Q: The target is the bacterial DNA replication and repair protein RecF: MKFKAIGVSNYRNIKLARLNLDADRVFLLGRNGQGKTNLLEAIGYVTSLRAFRARENEILLGPESGQAEIVYEIEHEEFEDSEARVLIKRKGKEVSLDGEAVRRASDFVGRFPAVTLSSEDLNIVRGSPGGRRRFIDTFLCGIDREYYVALQRYQKCVQERNALLKRGSSMELMRPFEAELIGPALAVIRKRDSVISELGSMASRFYETLSGSAEAIGVDYKPNAYPDDEDAYRAMLDRNRKRDEIMHSTSKGPHRDDFELTLNGRSATDFASDGQQRSIALSLAFATIAYWRERFGVCPALLIDDVLGELDPVRRERFWNALDESIQLIATGTELPDAASGKEWLVYRVEDGVFVKE

The starting minibinder is: NENEERMEELKERFEELLERFIETAGLIIKFLKKVANGGGGDDEENKEILKDLMEEAKELAQDMIEVIEQYLKAF

Predicted complex (target, then binder):
Amino acid sequence: MKFKAIGVSNYRNIKLARLNLDADRVFLLGRNGQGKTNLLEAIGYVTSLRAFRARENEILLGPESGQAEIVYEIEHEEFEDSEARVLIKRKGKEVSLDGEAVRRASDFVGRFPAVTLSSEDLNIVRGSPGGRRRFIDTFLCGIDREYYVALQRYQKCVQERNALLKRGSSMELMRPFEAELIGPALAVIRKRDSVISELGSMASRFYETLSGSAEAIGVDYKPNAYPDDEDAYRAMLDRNRKRDEIMHSTSKGPHRDDFELTLNGRSATDFASDGQQRSIALSLAFATIAYWRERFGVCPALLIDDVLGELDPVRRERFWNALDESIQLIATGTELPDAASGKEWLVYRVEDGVFVKE
Amino acid sequence: NENEERMEELKERFEELLERFIETAGLIIKFLKKVANGGGGDDEENKEILKDLMEEAKELAQDMIEVIEQYLKAF
Repeated sequence: MKFKAIGVSNYRNIKLARLNLDADRVFLLGRNGQGKTNLLEAIGYVTSLRAFRARENEILLGPESGQAEIVYEIEHEEFEDSEARVLIKRKGKEVSLDGEAVRRASDFVGRFPAVTLSSEDLNIVRGSPGGRRRFIDTFLCGIDREYYVALQRYQKCVQERNALLKRGSSMELMRPFEAELIGPALAVIRKRDSVISELGSMASRFYETLSGSAEAIGVDYKPNAYPDDEDAYRAMLDRNRKRDEIMHSTSKGPHRDDFELTLNGRSATDFASDGQQRSIALSLAFATIAYWRERFGVCPALLIDDVLGELDPVRRERFWNALDESIQLIATGTELPDAASGKEWLVYRVEDGVFVKE
Repeated sequence: NENEERMEELKERFEELLERFIETAGLIIKFLKKVANGGGGDDEENKEILKDLMEEAKELAQDMIEVIEQYLKAF
């Protein structure tokens, strides 16, 4: 798929912007703090109706009103030319597709895939389990609508259960949330277990090009708990109830999972250099694009937030060599990538939320 | 401006994580005092609870470090 144009209104520091994106390579050029990442975030919002830096809608809204609007013009392999419109409110969002309202967000998620790579993603190996969960969940939510619904349901039920645990509430008040979370929890665990090792295998295909060395990447699922069925899950919650009361939180479940990244079967955290860790992160991003292409026949756009400047010149050149010609790339930075050579860039200079074509 | 908004978001995130870390540390202290005063039952259960509390505190600390690193990059 390819972004053709975007219109943004009252989104973060962007009062109003309209950009032509109809090129294989688009660059948002400007000093830090000018709005380039805010626009990239808005572009990527279409995939899962989430901002890659935000936890709540409120921080996405500019000062002009209680809502932000994003309009996309997209060319898609199956759906052809499409217009998507998203209205972001303090609570909730409204989506329309070609002028028709979309009734359930889950019917839209994953329709227009974009893979975002930020400087935070370069730290996936060394960072927290939460960062690894976020990477995996972003990928799975994009490719699996039922995973998206299950994950949202699970997270909500755990939040409610945790609030009741913190208040010292009775078991009777917690039982509805416990009953409701079990199905979604098993769905999340099973999907993580079924897909994650494949992602490592696909990432390994890009690692030699990106690192200069032929090594195998592994992604090992480390589930916090692995109950066989709903009855086993319920028994686990009952067994851990006193523990959870002491902890004021839910001690067992997929919200506490981790994923171990390996290089040739060895822990990447312990044995991979900083350069190798960055190559693993890049390889995983390309692997998610390859997964989309091979399983769905759709090529995601690649959105890169200020990552190119963090790569040494050799690794940056290898990045260009690994980038398939068919992938639309939209990148941000403070300097143009001259090593990209052979491709013309559509460049926008960014100042204070204003975007001007160069 | 975008940098100023980003730094404020990161400060708010850090404060949220710190509050949760302090709560978890308080629970660890309370639990250790309970065990020391002979309130401990099953030693294996007590080890598991302490392990889970320590893992939560560790993850919160890692998240706080990541927020600080992002804040420093925004300079």

A: Every structure and binding outcome here comes from computation, not measurement.

Q: What is the expected effect of Asp52Glu with Gln62Asn in the binder?

A: Binding is expected to fall sharply. Asp52 forms a salt bridge with target Arg243 and rests against Met247, while Gln62 lies on target Ser128. The variant has no reliable bound structure, so neither swap can be singled out.

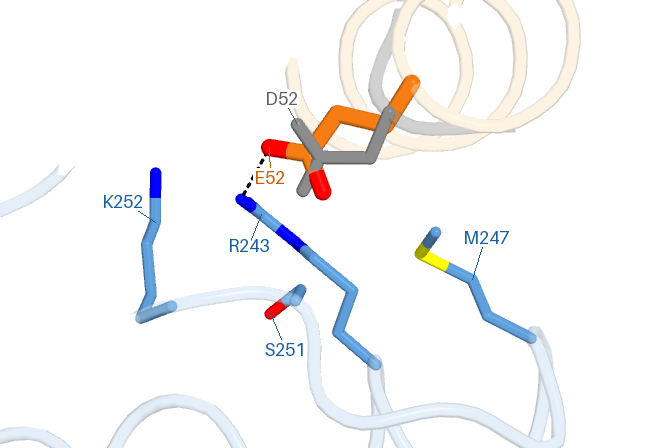
Asp52Glu is shown with the old side chain gray, the new one orange, and target Arg243, Met247, Ser251 and Lys252 blue. The close-ups each come from a single predicted structure, whose polar contacts are dashed; the discussion ignores those that don't recur across predictions.

Q: Suppose Gln70His goes into the starting design. What happens?

A: Predicted binding weakens. Both side chains touch and hydrogen-bond to target Glu120, so the local contacts don't explain the drop.

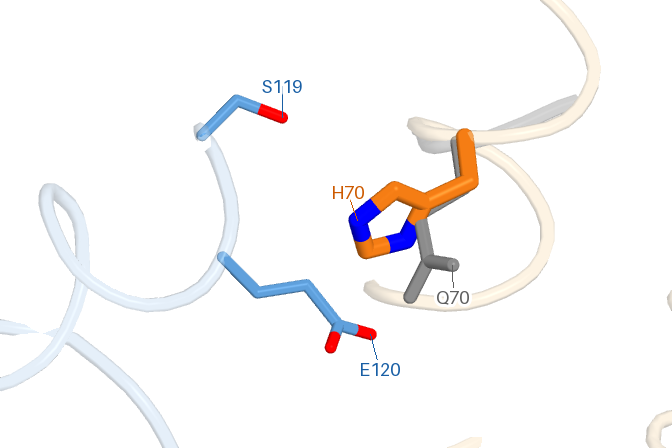
Gln70His appears beside target Ser119 and Glu120.

Q: Can I combine Glu23Gln, Asp52Glu, Glu59Tyr and Glu66Asn without losing binding?

A: No, predicted binding drops steeply, with no dependable pose. The swaps remove the charges pairing Glu23 with target Lys166 and Glu59 with target Arg133. Asp52Glu has now featured in two collapses, but is not tested alone.

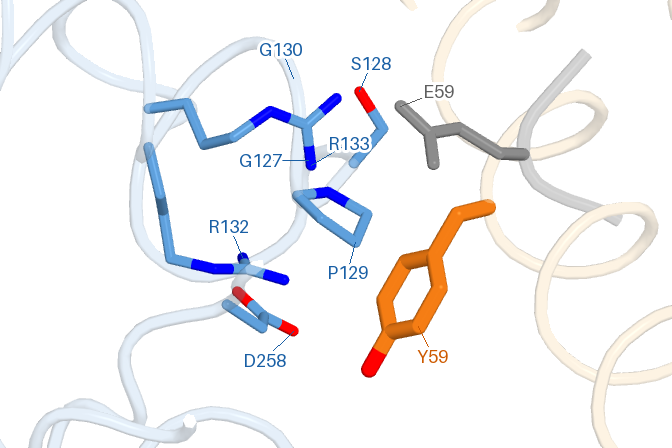
Glu59Tyr is drawn near target Pro129, Gly130 and Arg133.

Q: What should I expect from Glu48Ser?

A: Stronger predicted binding, making this the incumbent, the best design so far and the base for further swaps. Glu48 only grazes target Arg243, whereas Ser48 hydrogen-bonds to it through both backbone and side chain. Binder Asp52 also gains a salt bridge with target Lys252. The smaller residue may let the second helix settle closer.

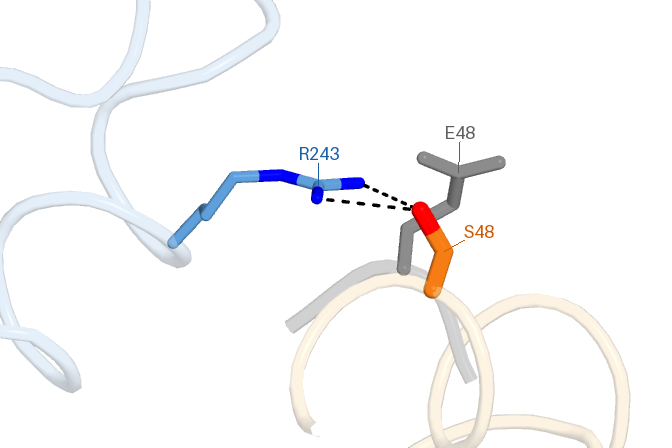
Glu48Ser is shown with target Arg243.

Q: What if Ile49Ser and Gln70Met are introduced?

A: Modelled binding is far weaker, and the binder's placement becomes uncertain. Ile49 sits against target Arg243 and Ile246, and Gln70 hydrogen-bonds to target Glu120. Serine offers less nonpolar surface and methionine lacks the amide, so either could contribute.

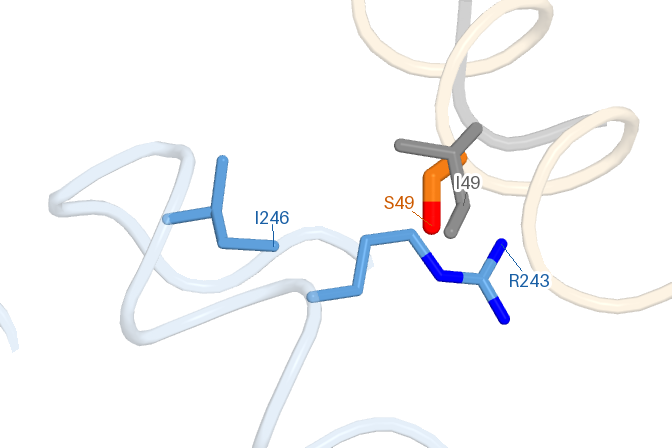
Ile49Ser appears with target Arg243 and Ile246.

Q: Is it safe to order Asn1Asp, Arg13Tyr, Glu16Gln and Glu56Asp together?

A: No, a large loss of binding is predicted. Tyr13 hydrogen-bonds to target Arg55, but Gln16 gives up a salt bridge to that arginine. The shorter Asp56 keeps its bridge to target Arg256 but loses the hydrogen bond to Ser249. Binder Asp52 also loses target Lys252, while position 1 stays peripheral. The polar losses may add up.

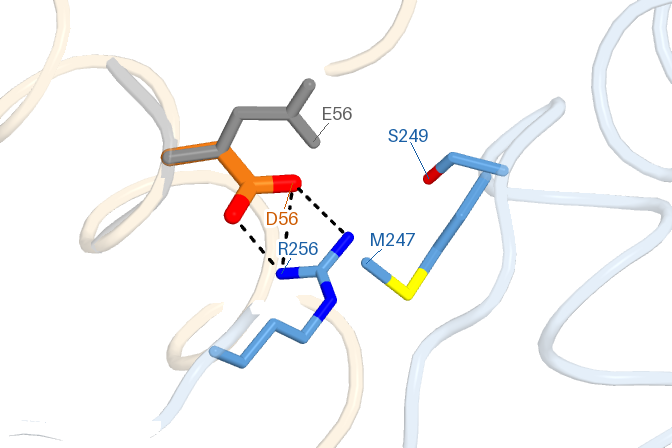
Glu56Asp is drawn among target Met247, Ser249 and Arg256.

Q: How is Glu59Asp expected to affect binding?

A: It is expected to diminish it. Glu59 touches target Pro129, hydrogen-bonds to the Gly130 backbone and pairs with Arg133. Aspartate keeps only the proline contact. The charge is unchanged, so being one carbon shorter is the likely problem.

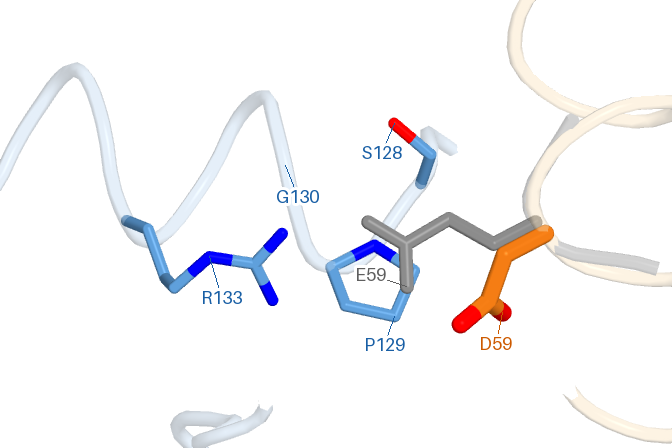
Glu59Asp is shown near target Ser128, Pro129, Gly130 and Arg133.

Q: Suppose the binder takes Glu23Tyr and Gln62Met?

A: Predicted binding improves, and both join the incumbent. Tyr23 trades a salt bridge with target Lys166 for packing against Lys166 and His248, plus a hydrogen bond to that histidine. Met62 covers target Gly127 as well as Ser128. Broader packing plausibly helps, though the swaps' shares are unknown.

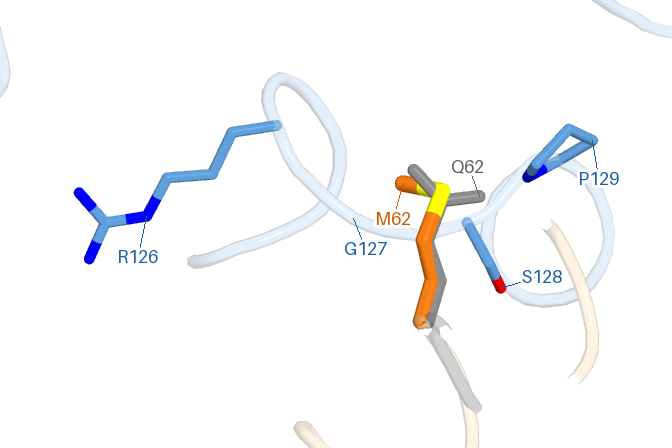
Gln62Met appears alongside target Arg126, Gly127, Ser128 and Pro129.

Q: Can I add Glu5Asp and Glu69Ile and keep binding?

A: No, computed binding declines. Glu5 only brushes target Arg12, Asn13 and Asn38, as Glu69 does target Asn123, and neither replacement holds a lasting contact. Binder Glu66 also loses its hydrogen bond to the target Ser128 backbone amid nearby rearrangements, so the cost may be indirect.

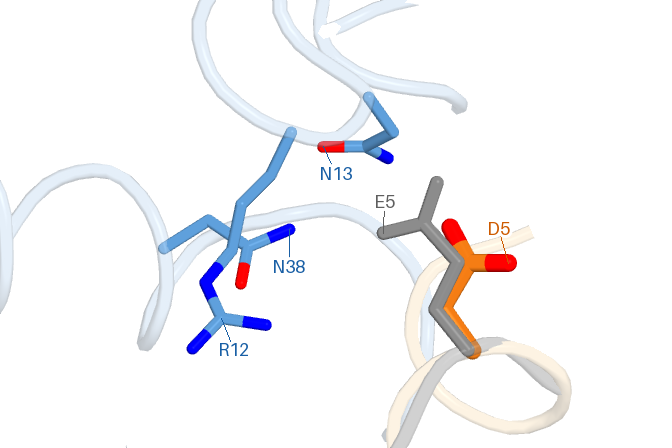
Glu5Asp is drawn with target Arg12, Asn13 and Asn38.

Q: What is the forecast for Lys73Arg?

A: Essentially no change in predicted binding, so the incumbent keeps lysine. A salt bridge with target Glu310 gives way to packing against Ser119, suggesting that this bridge is dispensable.

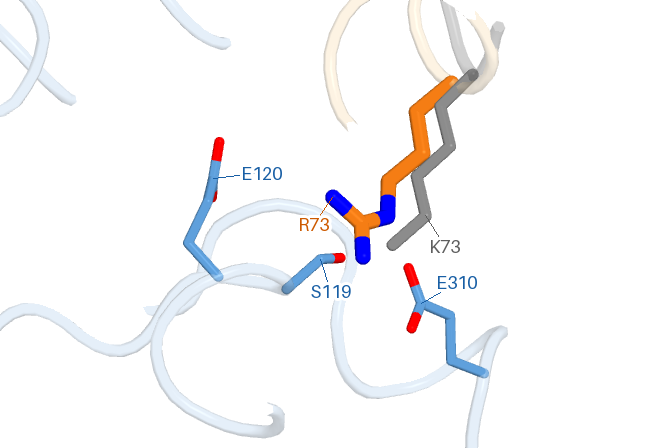
Lys73Arg is shown beside target Ser119, Glu120 and Glu310.

Q: What would happen with Glu9Ile, Leu27Val, Phe31Met and Leu53Val?

A: Binding is predicted to weaken. Ile9 still touches target Ile59 but cannot form the salt bridge with Arg12. Binder Leu27, Phe31 and Leu53 together cover target Ile246, Met247 and His248, and their smaller replacements hardly reach that patch. Lost charge pairing and thinner packing could both matter.

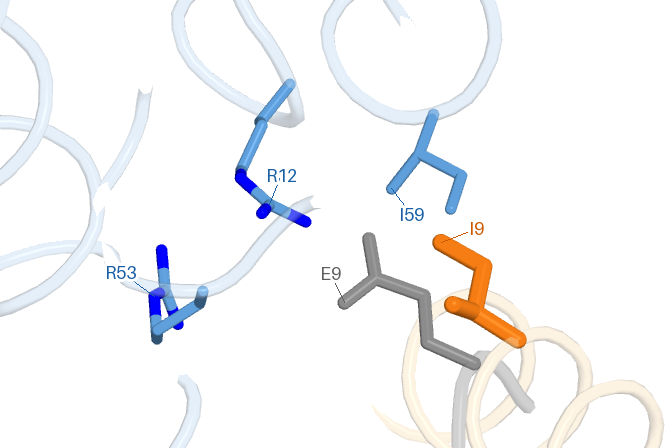
Glu9Ile appears near target Arg12, Arg53 and Ile59.

Q: Could I order Gly39Glu, Leu53Met, Glu66Asp and Glu69Gln without sacrificing binding?

A: Yes, binding is predicted to improve, and all four enter the incumbent. Met53 reaches target Ile246 in addition to Met247. Asp66 hydrogen-bonds to the side chain of target Ser128 while keeping the backbone bond, and Gln69 turns a glancing contact with target Asn123 into a hydrogen bond. Loop position 39 has no stable partner before or after. No single swap can take the credit.

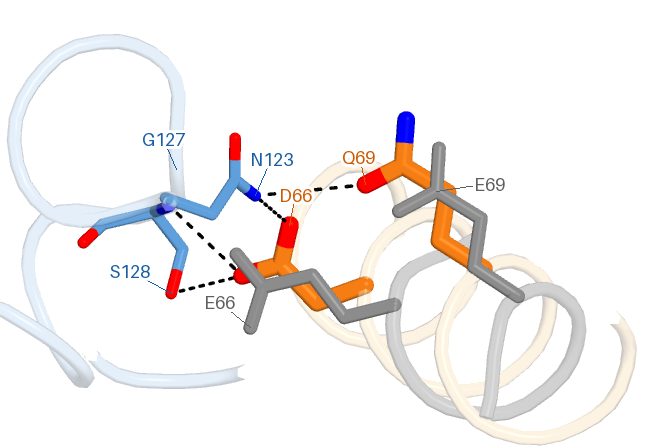
Glu66Asp and Glu69Gln are drawn with target Asn123, Gly127 and Ser128.

Q: What effect is expected from Glu2Arg, Leu27Asn, Ile49Ala and Glu56Pro?

A: Much weaker predicted binding, with no trustworthy pose. Glu2 hydrogen-bonds to the backbone of target Gln34, Gly35, Thr37 and Asn38, a pocket that probably suits an anion better than arginine. Leu27 and Ile49 supply nonpolar packing around target Met247. Proline cannot replace Glu56's polar contacts and may kink the second helix. Any of these might be responsible.

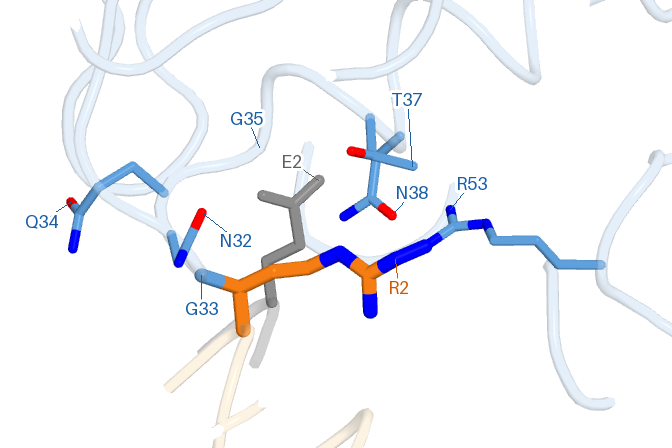
Glu2Arg is shown by target Gly33, Gln34, Gly35, Thr37 and Asn38.

Q: Say Glu56Tyr and Gln70Glu are introduced. What follows?

A: Little change in modelled binding, and the incumbent stays. Tyr56 leans on target Arg256, giving up the salt bridge and the Ser249 hydrogen bond, while binder Glu59 picks up a bridge to that arginine. Glu70 adds hydrogen bonds to target Ser119 and the Glu120 backbone, but sits near Glu120's like charge. Gains and losses may cancel.

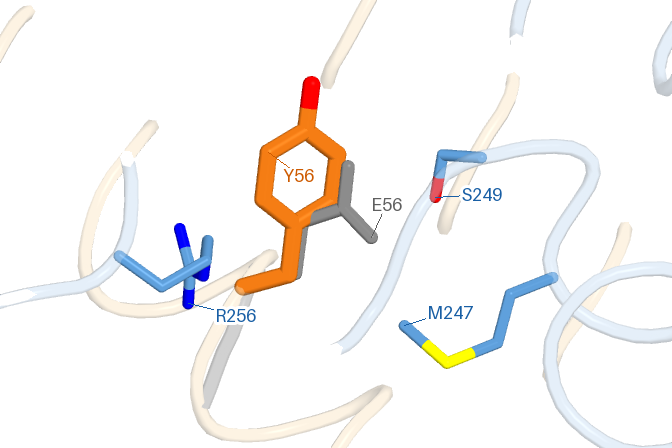
Glu56Tyr appears among target Met247, Ser249 and Arg256.

Q: Can this incumbent take Glu59Asp without losing binding?

A: No, predicted binding drops again. Aspartate loses the salt bridge with target Arg133 and scarcely meets Pro129, which supports the idea that reach matters here.

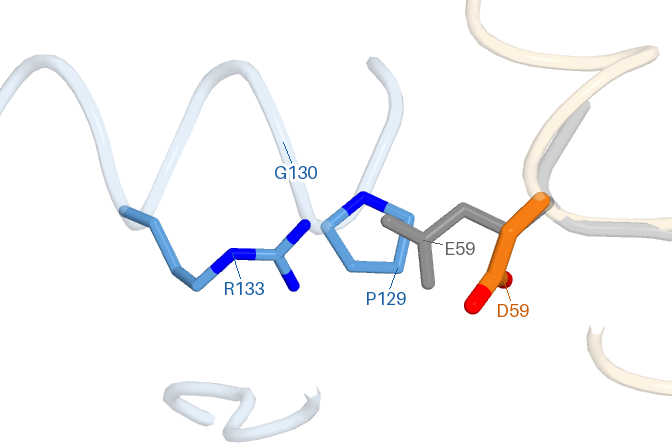
Glu59Asp is drawn beside target Pro129, Gly130 and Arg133.

Q: And the expected effect of Glu59Arg?

A: A severe fall in predicted binding. Arginine gives up target Pro129 and Arg133 and lies against the like-charged Arg256, while binder Glu56 loses its hydrogen bond to target Ser249. Repulsion may explain why this costs more than shortening the acid.

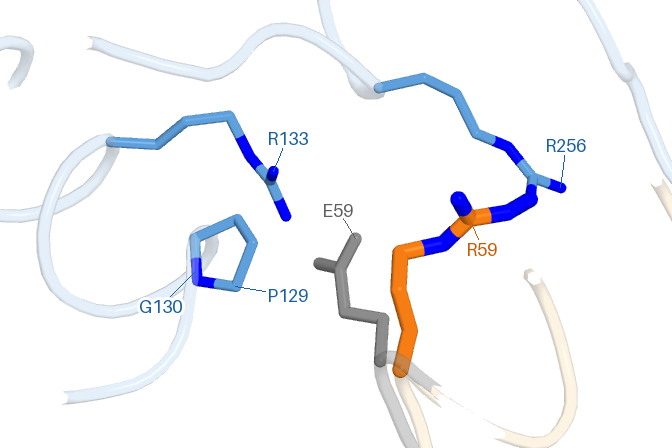
Glu59Arg is shown with target Pro129, Gly130, Arg133 and Arg256.

Q: Which design is best overall?

A: The incumbent carrying Glu23Tyr, Gly39Glu, Glu48Ser, Leu53Met, Gln62Met, Glu66Asp and Glu69Gln has a confidently modelled interface and is predicted to bind far better than the start. Its sequence is: NENEERMEELKERFEELLERFIYTAGLIIKFLKKVANGEGGDDEENKSILKDMMEEAKELAMDMIDVIQQYLKAF

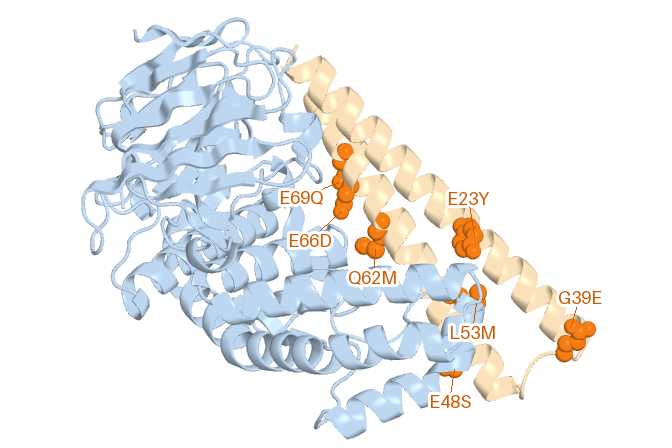
The whole complex shows the target pale blue and the binder pale orange, with side chains that differ from the start as orange spheres.

Q: What does this target want from a binder?

A: The predictions most clearly favor glutamate at binder position 59, long enough to reach target Arg133, and serine at 48, hydrogen-bonding to target Arg243.

Evidence from grouped swaps is less certain. It favors bulky side chains on the target's Ile246 to His248 patch, supplied by binder Tyr23, Leu27, Phe31, Ile49 and Met53. It also supports binder Met62 and Asp66 against target Ser128, Gln69 at target Asn123, Glu2 in the backbone pocket around target Gly35, and acids at 9, 16 and 52 facing target Arg12, Arg55 and Arg243.

Position 73 tolerates arginine, and 56 tolerates tyrosine when paired with Gln70Glu. The predictions argue against shortening Glu59 or reversing its charge, against histidine at 70 and, more tentatively, against trimming the nonpolar side chains.